Client: The target is a DUF4352 domain-containing protein from Micromonospora.

Target sequence: MLKKLALIAVTAAFLAGCGSTPDGGTAAQPEGKTDLSASRVKDYASLVELRAESTAVVRGTVESSTKDKLNNLPVTISKVRVQKVLWGKVPSDVLAVQQVGDETMKLHDTGAILGKDREYVLFVKPFQLAPGKDTGRWLITGDQGTFARSSDGATFEFAGAGNPPELPRTLRTTVVESGALLN

Starting nanobody, numbered sequentially: QVQLVESGGGLAQAGGSLRLSCAASGRISSNAIVAWFRQPPGKEREFVAAGTWNGGSTYYADSVKGRFTISRDNAKNTVYLQMNSLKPEDTAVYYCAAFHPHSFSLDPRDSYWGQGTQVTVSS

In silico complex, binder last:
């Protein structure tokens, strides 16, 4: 990549822009779940709402992961092999999913980093440095878009962050496979 | 919507101390990350320190480990960055950010950022 060093400069300009334009928020958003999480994204009131903020919903298995840094913040990049696209579109049968943290940065009480050889239903959106500036990586929508396959395989269990009272805690595998989950 | 407001910046001498504050104007999820970033003159913004909003976990960049401490005051909805043994290279605009770690991006739609507070360390 002839301009990889230039991408570092673009990243810095990106962060400068991010730091100067906070939209002040209130806990009074009419969504009923009070204050938004650390992101501006609220607790989602349904799987349909979560999907609406996502580019795709996939069922897939983590093959491997690697470490990286985002402005010196540790991140984990999980290579997810897509076994089925449940909604939307993805450009490949493998997604690179980025999450903040790794083994040196253990953050108790946050959602778990995706586990090797584990199967998930994931609600995802592109990681962009700016509108239209794709990185080729993906983010989990609102930290709430993760359901992990149970040990007996009959269900997918919520594995996202927070306390989402309006989201199901359990998805039946048969419902996931039928496509009825996201009506 | 949440606003983050940094304060406590200013001028310090090398070897001195400053305490930065990040006050939130709304509720932040207990499992959210609060992080401090800084932007030195002419350089890209870089990570400094992070903790969960509930105070259960902390993490520091190598350049500040042992000198900086993140803490919180739940009654005041505020996170602090205690900066000791300051060096001229700590000179930067310091930003507080709050985000969920698995959806964090540089896009302001995915995280809250404060306006920044200037820290200047003279020799």
């Amino acid at each position: 990549m002839l301009k990889k060093l230039a991408l570092i400069a673009v990243t810095a300009a990106f962060l400068a822009g991010c730091g100067s334009t906070p939209d002040g928020g209130t806990a009074a958003q009419p969504e009923g779940k009070t204050d938004l999480s650390a992101s501006r994204v609220k607790d989602y009131a349904s799987l349909v709402e979560l999907r609406a903020e996502s580019t795709a919903v996939v069922r897939g298995t983590v093959e491997s992961s690697t470490k990286d840094k985002l402005n010196n913040l540790p991140v984990t990049i999980s290579k997810v092999r897509v076994q089925k696209v449940l909604w939307g579109k993805v450009p490949s049968d493998v997604l690179a999913v980025q999450q903040v943290g790794d083994e040196t940065m253990k953050l108790h009480d946050t959602g778990a980093i995706l586990g090797k050889d584990r199967e998930y239903v994931l609600f995802v959106k592109p990681f962009q440095l700016a509108p239209g500036k794709d990185t080729g990586r993906w983010l989990i929508t609102g930290d709430q878009g993760t359901f992990a396959r149970s040990s007996d395989g009959a269900t997918f269990e919520f594995a996202g962050a927070g306390n989402p009272p309006e989201l199901p805690r359990t998805l039946r595998t048969t419902v996931v496979e039928s496509g009825a989950l996201l009506n | 919507q949440v606003q983050l407001v940094e304060s406590g910046g200013g001028l310090a001498q090398a070897g001195g101390s400053l305490r930065l504050s990040c006050a939130a104007s709304g509720r932040i999820s207990s499992n959210a990350i609060v992080a401090w970033f800084r932007q030195p003159p002419g350089k890209e913004r870089e990570f400094v320190a992070a903790g969960t909003w509930n105070g259960g976990s902390t993490y520091y960049a190598d350049s500040v480990k042992g000198r900086f401490t993140i803490s919180r005051d739940n009654a005041k909805n505020t996170v602090y960055l205690q900066m000791n043994s300051l060096k001229p290279e700590d000179t930067a605009v310091y930003y507080c950010a709050a985000f969920h770690p698995h959806s964090f991006s540089l896009d302001p739609r995915d995280s809250y950022w404060g306006q920044g507070t200037q820290v200047t360390v003279s020799s």

Consultant: Every structure and binding outcome here is a computed prediction, not a measurement.

Client: Assume the nanobody gets Y59S in CDR2 and S103F in CDR3. Is binding predicted to drop?

Consultant: Yes, it is predicted to drop sharply. Y59 originally rests against target P74, T104 and M105, while the backbone of S103 hydrogen-bonds to target D143. The mutant has no reliable pose, so either losing a ring or adding one could be responsible.

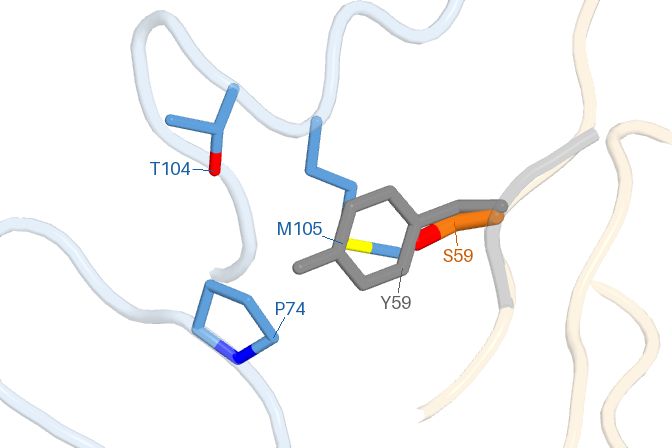
Y59S overlaid on the earlier pose near target P74, T104 and M105, with the old side chain gray, the new one orange and target residues blue. In every panel, a dashed line is a polar contact in that particular model; the text goes by what most predictions agree on, which may be fewer bonds.

Client: True or false: the mutant with G26R in CDR1 and S105D in CDR3 binds less tightly than the current lead, our starting design.

Consultant: True, much less tightly in the prediction. Position 26 goes from no stable contact to grazing target D35. D105 keeps serine's contact with target F127 and adds L139, hydrophobic company that probably suits a charge poorly. The nanobody shifts, and its H102 loses hydrogen bonds to target Q99 and D143.

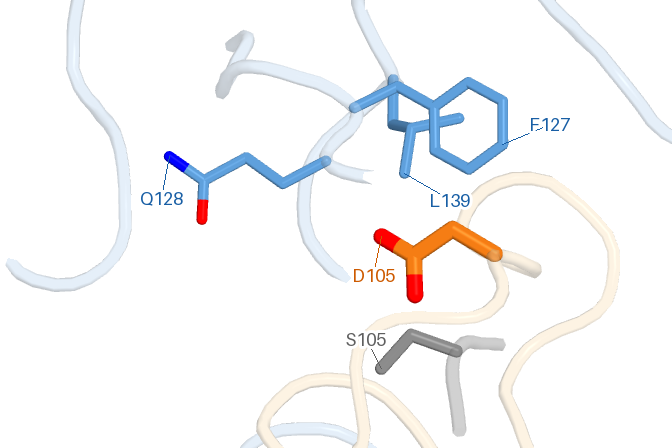
S105D with target F127, Q128 and L139.

Client: Is the mutant with S105A and Y112F, both in CDR3, likely to gain or lose affinity?

Consultant: Likely to lose it. Each substitution removes a hydroxyl. A105 leaves target F127 and only brushes V100 and L139, while F112 keeps target R40 but lets go of S39. The shifted pose brings new packing elsewhere, apparently too little to compensate.

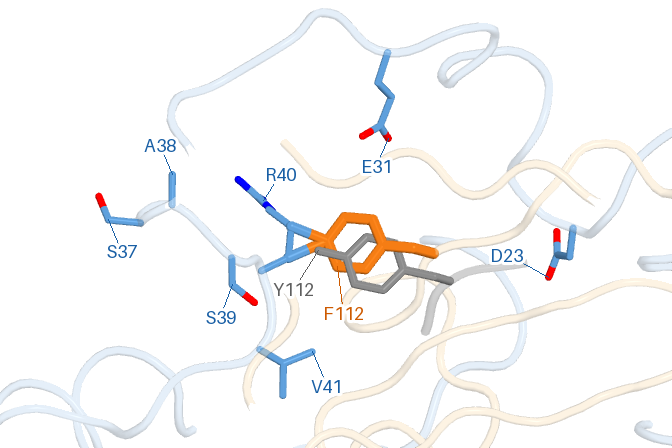
Y112F with target residues including S39, R40 and V41.

Client: Gain, loss or no change from S57T in CDR2 with R109E in CDR3?

Consultant: A large predicted loss. S57 lies against target L107 and hydrogen-bonds to the H108 backbone, whereas branched threonine hardly reaches either. R109 packs against target R40 and bonds to it through the backbone. Glutamate might seem a natural partner for that arginine, yet it finds no lasting contact as the pose moves.

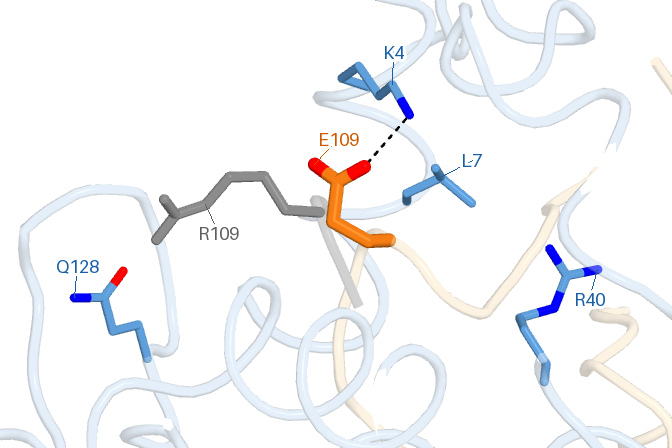
R109E with target residues including R40 and Q128.

Client: What's the verdict on T52S and Y59K, both in CDR2?

Consultant: Strongly unfavorable, with much weaker predicted binding. Position 52 is marginal before and after. K59 hydrogen-bonds to target T104 and still touches M105, but loses P74. I suspect a flexible, charged chain is a poor replacement for a ring on that largely nonpolar patch.

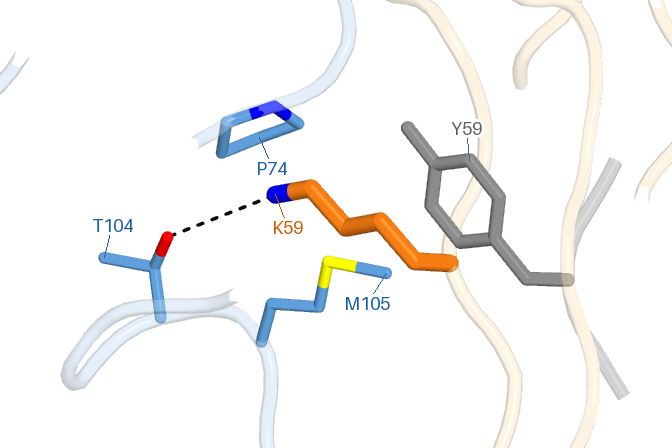
Y59K with target P74, T104 and M105.

Client: In your view, is N31H in CDR1 with S105W a gain or a loss?

Consultant: Seemingly a loss. Residue 31 trades target D109 for G162. W105 leaves target F127 for L70, N71, L73, V75 and V100, hydrogen-bonding to N71. That looks generous, but the pose shifts and nanobody P101 loses its backbone pairing with target V100. The bulky ring may gain its contacts at the expense of the loop's fit.

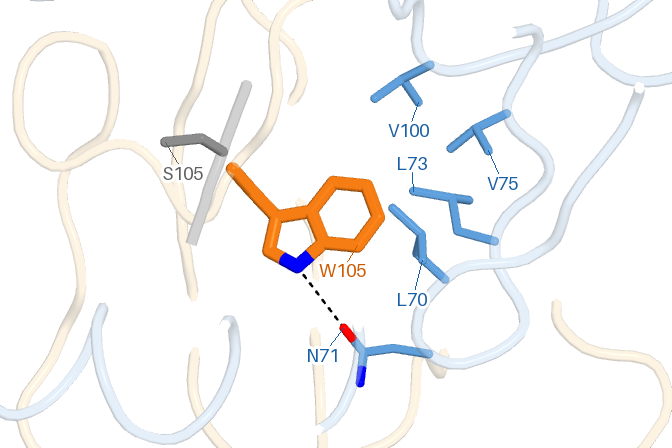
S105W with target L70, N71, L73, V75 and V100, the old binder overlaid on the new pose.

Client: Assume N31L goes in with A50Y in CDR2. Is binding predicted to drop?

Consultant: Yes, a steep drop is predicted. L31 keeps target D109 and adds A161. Where alanine just skims target M105, Y50 presses against L73, V100, M105 and L107. The nanobody moves, and its I33 loses target L107 while its Y59 loses T104. The tyrosine may be displacing useful neighbors, though its effect isn't isolated.

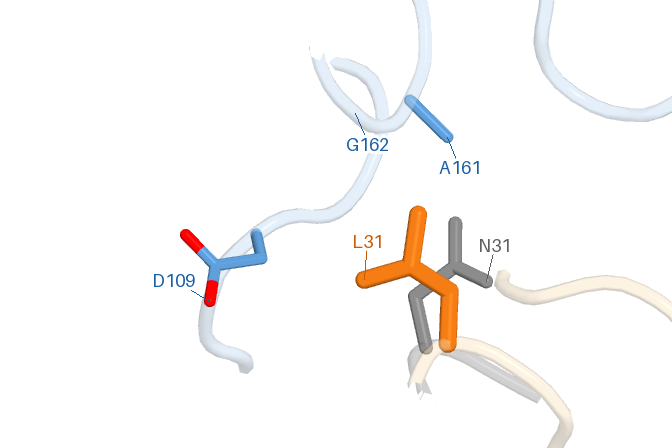
N31L with target D109, A161 and G162, the old binder overlaid on the new pose.

Client: True or false: the mutant with H100S and H102N in CDR3 binds less tightly than the current lead.

Consultant: False; it is predicted to bind more tightly and becomes the current lead. S100 hydrogen-bonds to target D143, which histidine only leans on. N102 touches fewer residues than histidine but retains the hydrogen bond to target Q99 and the backbone pairing with I140. Nanobody S103 now bonds to the backbone of target I140 and G142 instead of to D143. Smaller polar side chains plausibly let the loop settle into better hydrogen bonding.

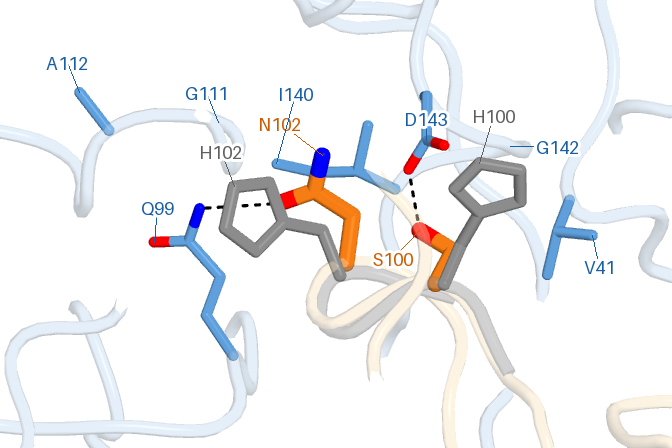
H100S and H102N with target residues including Q99, I140, G142 and D143.

Client: Is the mutant with N54Y in CDR2 and S100A likely to gain or lose affinity?

Consultant: Likely to lose it. N54 hydrogen-bonds to target D109, while tyrosine finds no regular partner. A100 touches target G142 but has no hydroxyl to offer D143, and nanobody S103 also loses its bonds to target I140 and G142. Both substitutions remove a bond to an aspartate, so either could matter.

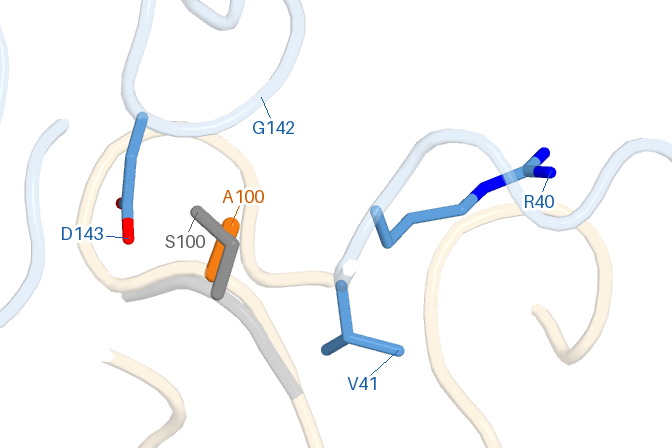
S100A with target R40, V41, G142 and D143.

Client: Gain, loss or no change from Y59F with N102Y?

Consultant: A predicted loss. F59 preserves the packing against target P74 and M105. Y102 abandons target Q99 and I140 for A161 and G162, and the nanobody docks differently. That points toward position 102, without proving it.

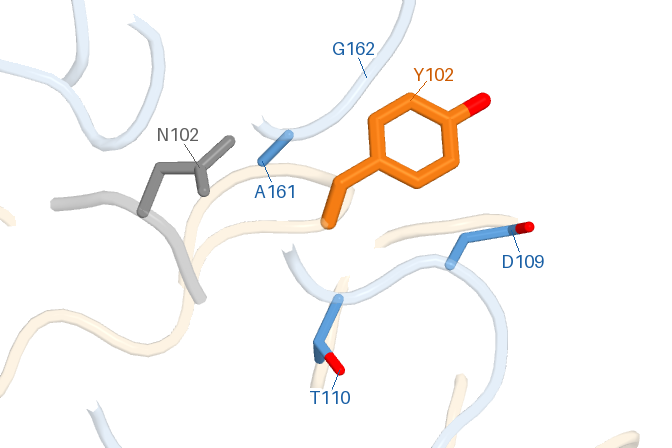
N102Y with target D109, T110, A161 and G162, the old binder overlaid on the new pose.

Client: What's the verdict on Y59Q with N102T?

Consultant: Very unfavorable in the prediction. Glutamine replaces the ring lying on target P74 and M105, and shorter, branched threonine replaces the amide at target Q99 and I140. No trustworthy pose emerges, so there are no new contacts to explain it.

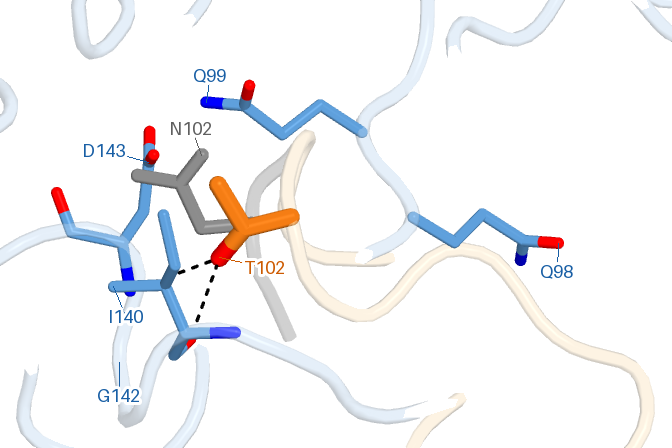
N102T with target Q98, Q99, I140, G142 and D143.

Client: Would you call S57F with P101K in CDR3 a gain or a loss?

Consultant: Seemingly a heavy loss. In the current lead, S57 bonds to the target's H108 backbone, and P101 pairs with the backbone of target V100 and touches T110. Both replacements are much larger and may not fit, but the model cannot place this mutant with confidence.

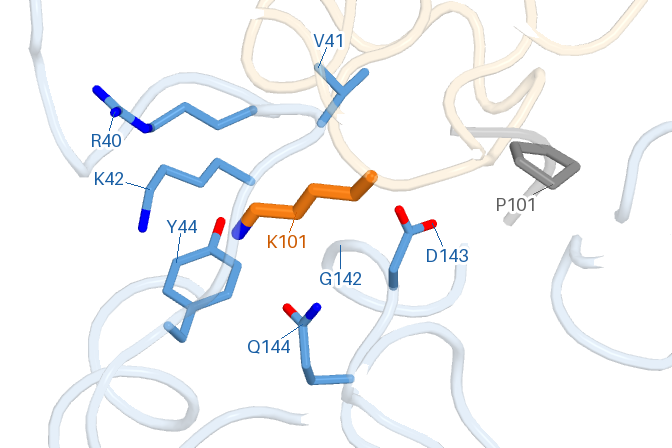
P101K overlaid on the earlier pose, with target residues including R40, V41, G142 and D143.

Client: Assume S29P in CDR1 and P101S are introduced. Is binding predicted to drop?

Consultant: No, it's predicted to rise, making this the current lead. P29 sits against target V41 and K42, where serine only grazes V41. S101 keeps the backbone pairing with target V100 and swaps T110 packing for a hydrogen bond to the G111 backbone. In the adjusted pose, nanobody R27 forms a salt bridge with target D43, and N31 bonds to target D143. Either substitution, or both, could be helping.

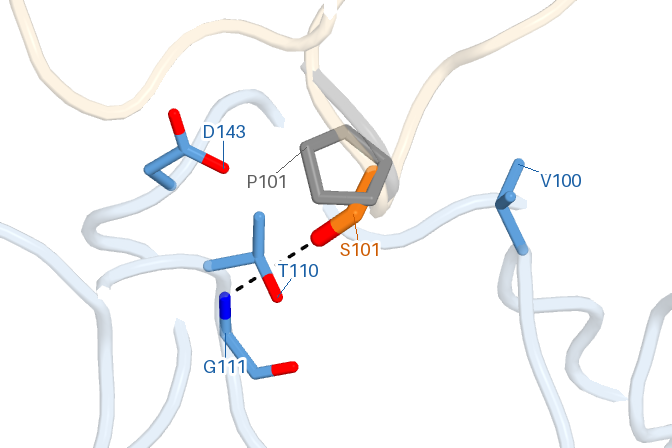
P101S with target V100, T110, G111 and D143.

Client: True or false: the Y59L and Y112T mutant binds less tightly than the current lead.

Consultant: False; predicted binding is roughly equal, and the current lead stays. L59 keeps target P74 and M105, exchanging T104 for L107, while residue 112 moves from target V41 to L36. A nonpolar side chain may be enough at 59, although the different pose makes that tentative.

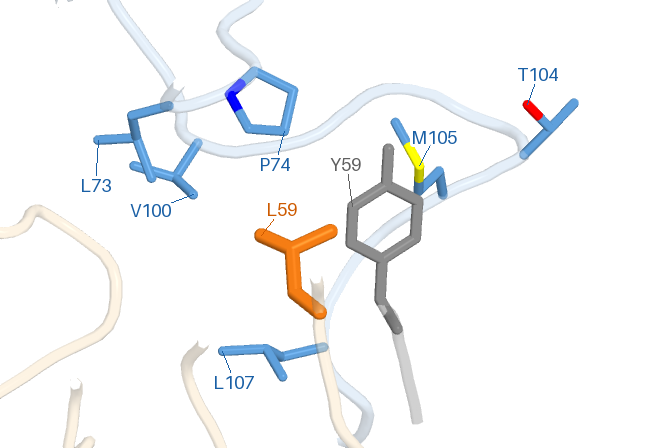
Y59L with target residues including P74, T104, M105 and L107.

Client: Is the mutant with N31S and S111D in CDR3 likely to gain or lose affinity?

Consultant: Likely to gain, and it becomes the current lead. S31 gives up target D109 but keeps A161 and the hydrogen bond to D143. Position 111, previously without a stable partner, now bonds through its backbone to target R40. A negative charge may suit that neighborhood, but no salt bridge appears there, and the credit can't be divided.

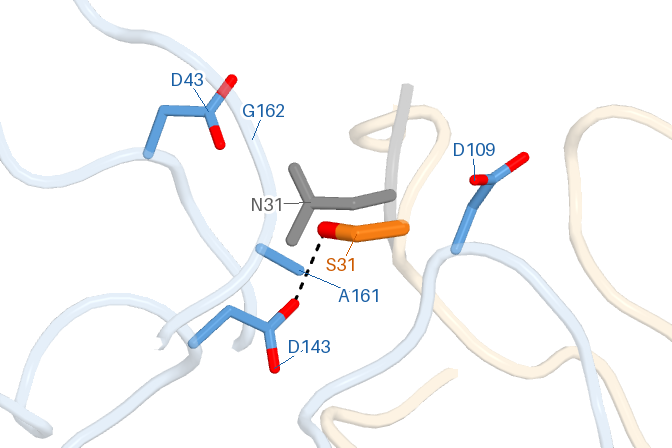
N31S with target D43, D109, D143, A161 and G162.

Client: Gain, loss or no change from S31Y with G56S in CDR2?

Consultant: Essentially no predicted change, so neither is kept. Y31 exchanges serine's hydrogen bond to target D143 for packing, and bonds to target D43, Q144 and the K42 backbone. S56 skims target H108 and D109, which glycine does not. Nanobody F99 loses target V100, which may offset the additions.

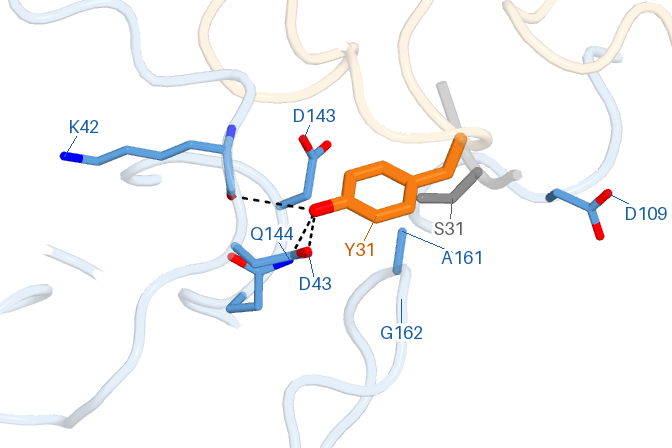
S31Y with target residues including K42, D43, D143 and Q144.

Client: Which design comes out best?

Consultant: The one carrying S29P, N31S, H100S, P101S, H102N and S111D. It has a confidently modelled interface and is predicted to bind far better than the start.

Its sequence: QVQLVESGGGLAQAGGSLRLSCAASGRIPSSAIVAWFRQPPGKEREFVAAGTWNGGSTYYADSVKGRFTISRDNAKNTVYLQMNSLKPEDTAVYYCAAFSSNSFSLDPRDDYWGQGTQVTVSS

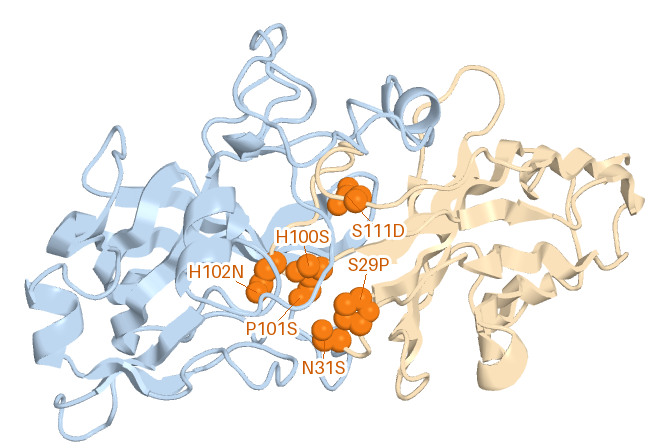
The final complex, with the target pale blue, the binder pale orange and side chains that differ from the start as orange spheres.

Client: What does this target want from a binder?

Consultant: The predictions favor small polar side chains at nanobody positions 100 to 103, hydrogen-bonding to target Q99, D143 and the backbone of V100, G111, I140 and G142. Beside them, nanobody F104 and L106 provide hydrophobic contact around target L70. Further along CDR3, residues 108 to 112 hold the target's S39 to V41 stretch, with D110 salt-bridged to target K125.

In CDR1, they favor proline at 29 against target V41 and K42, and a polar group at 31, where serine and tyrosine both appear workable. In CDR2, they favor N54 and S57 as hydrogen-bonding partners for target D109 and H108, and tyrosine or perhaps leucine at 59 over target P74 and M105. Framework R45 and F47 add backbone bonds to target N71.

They disfavor serine, lysine or glutamine at 59, tyrosine at 50 or 102, lysine at 101, glutamate at 109, and the replacements tried for S57 and S105. Every substitution comes paired with another, so these preferences are inferences. Overall, the predictions favor keeping CDR3's hydrogen bonds seated over adding bulk for extra contact.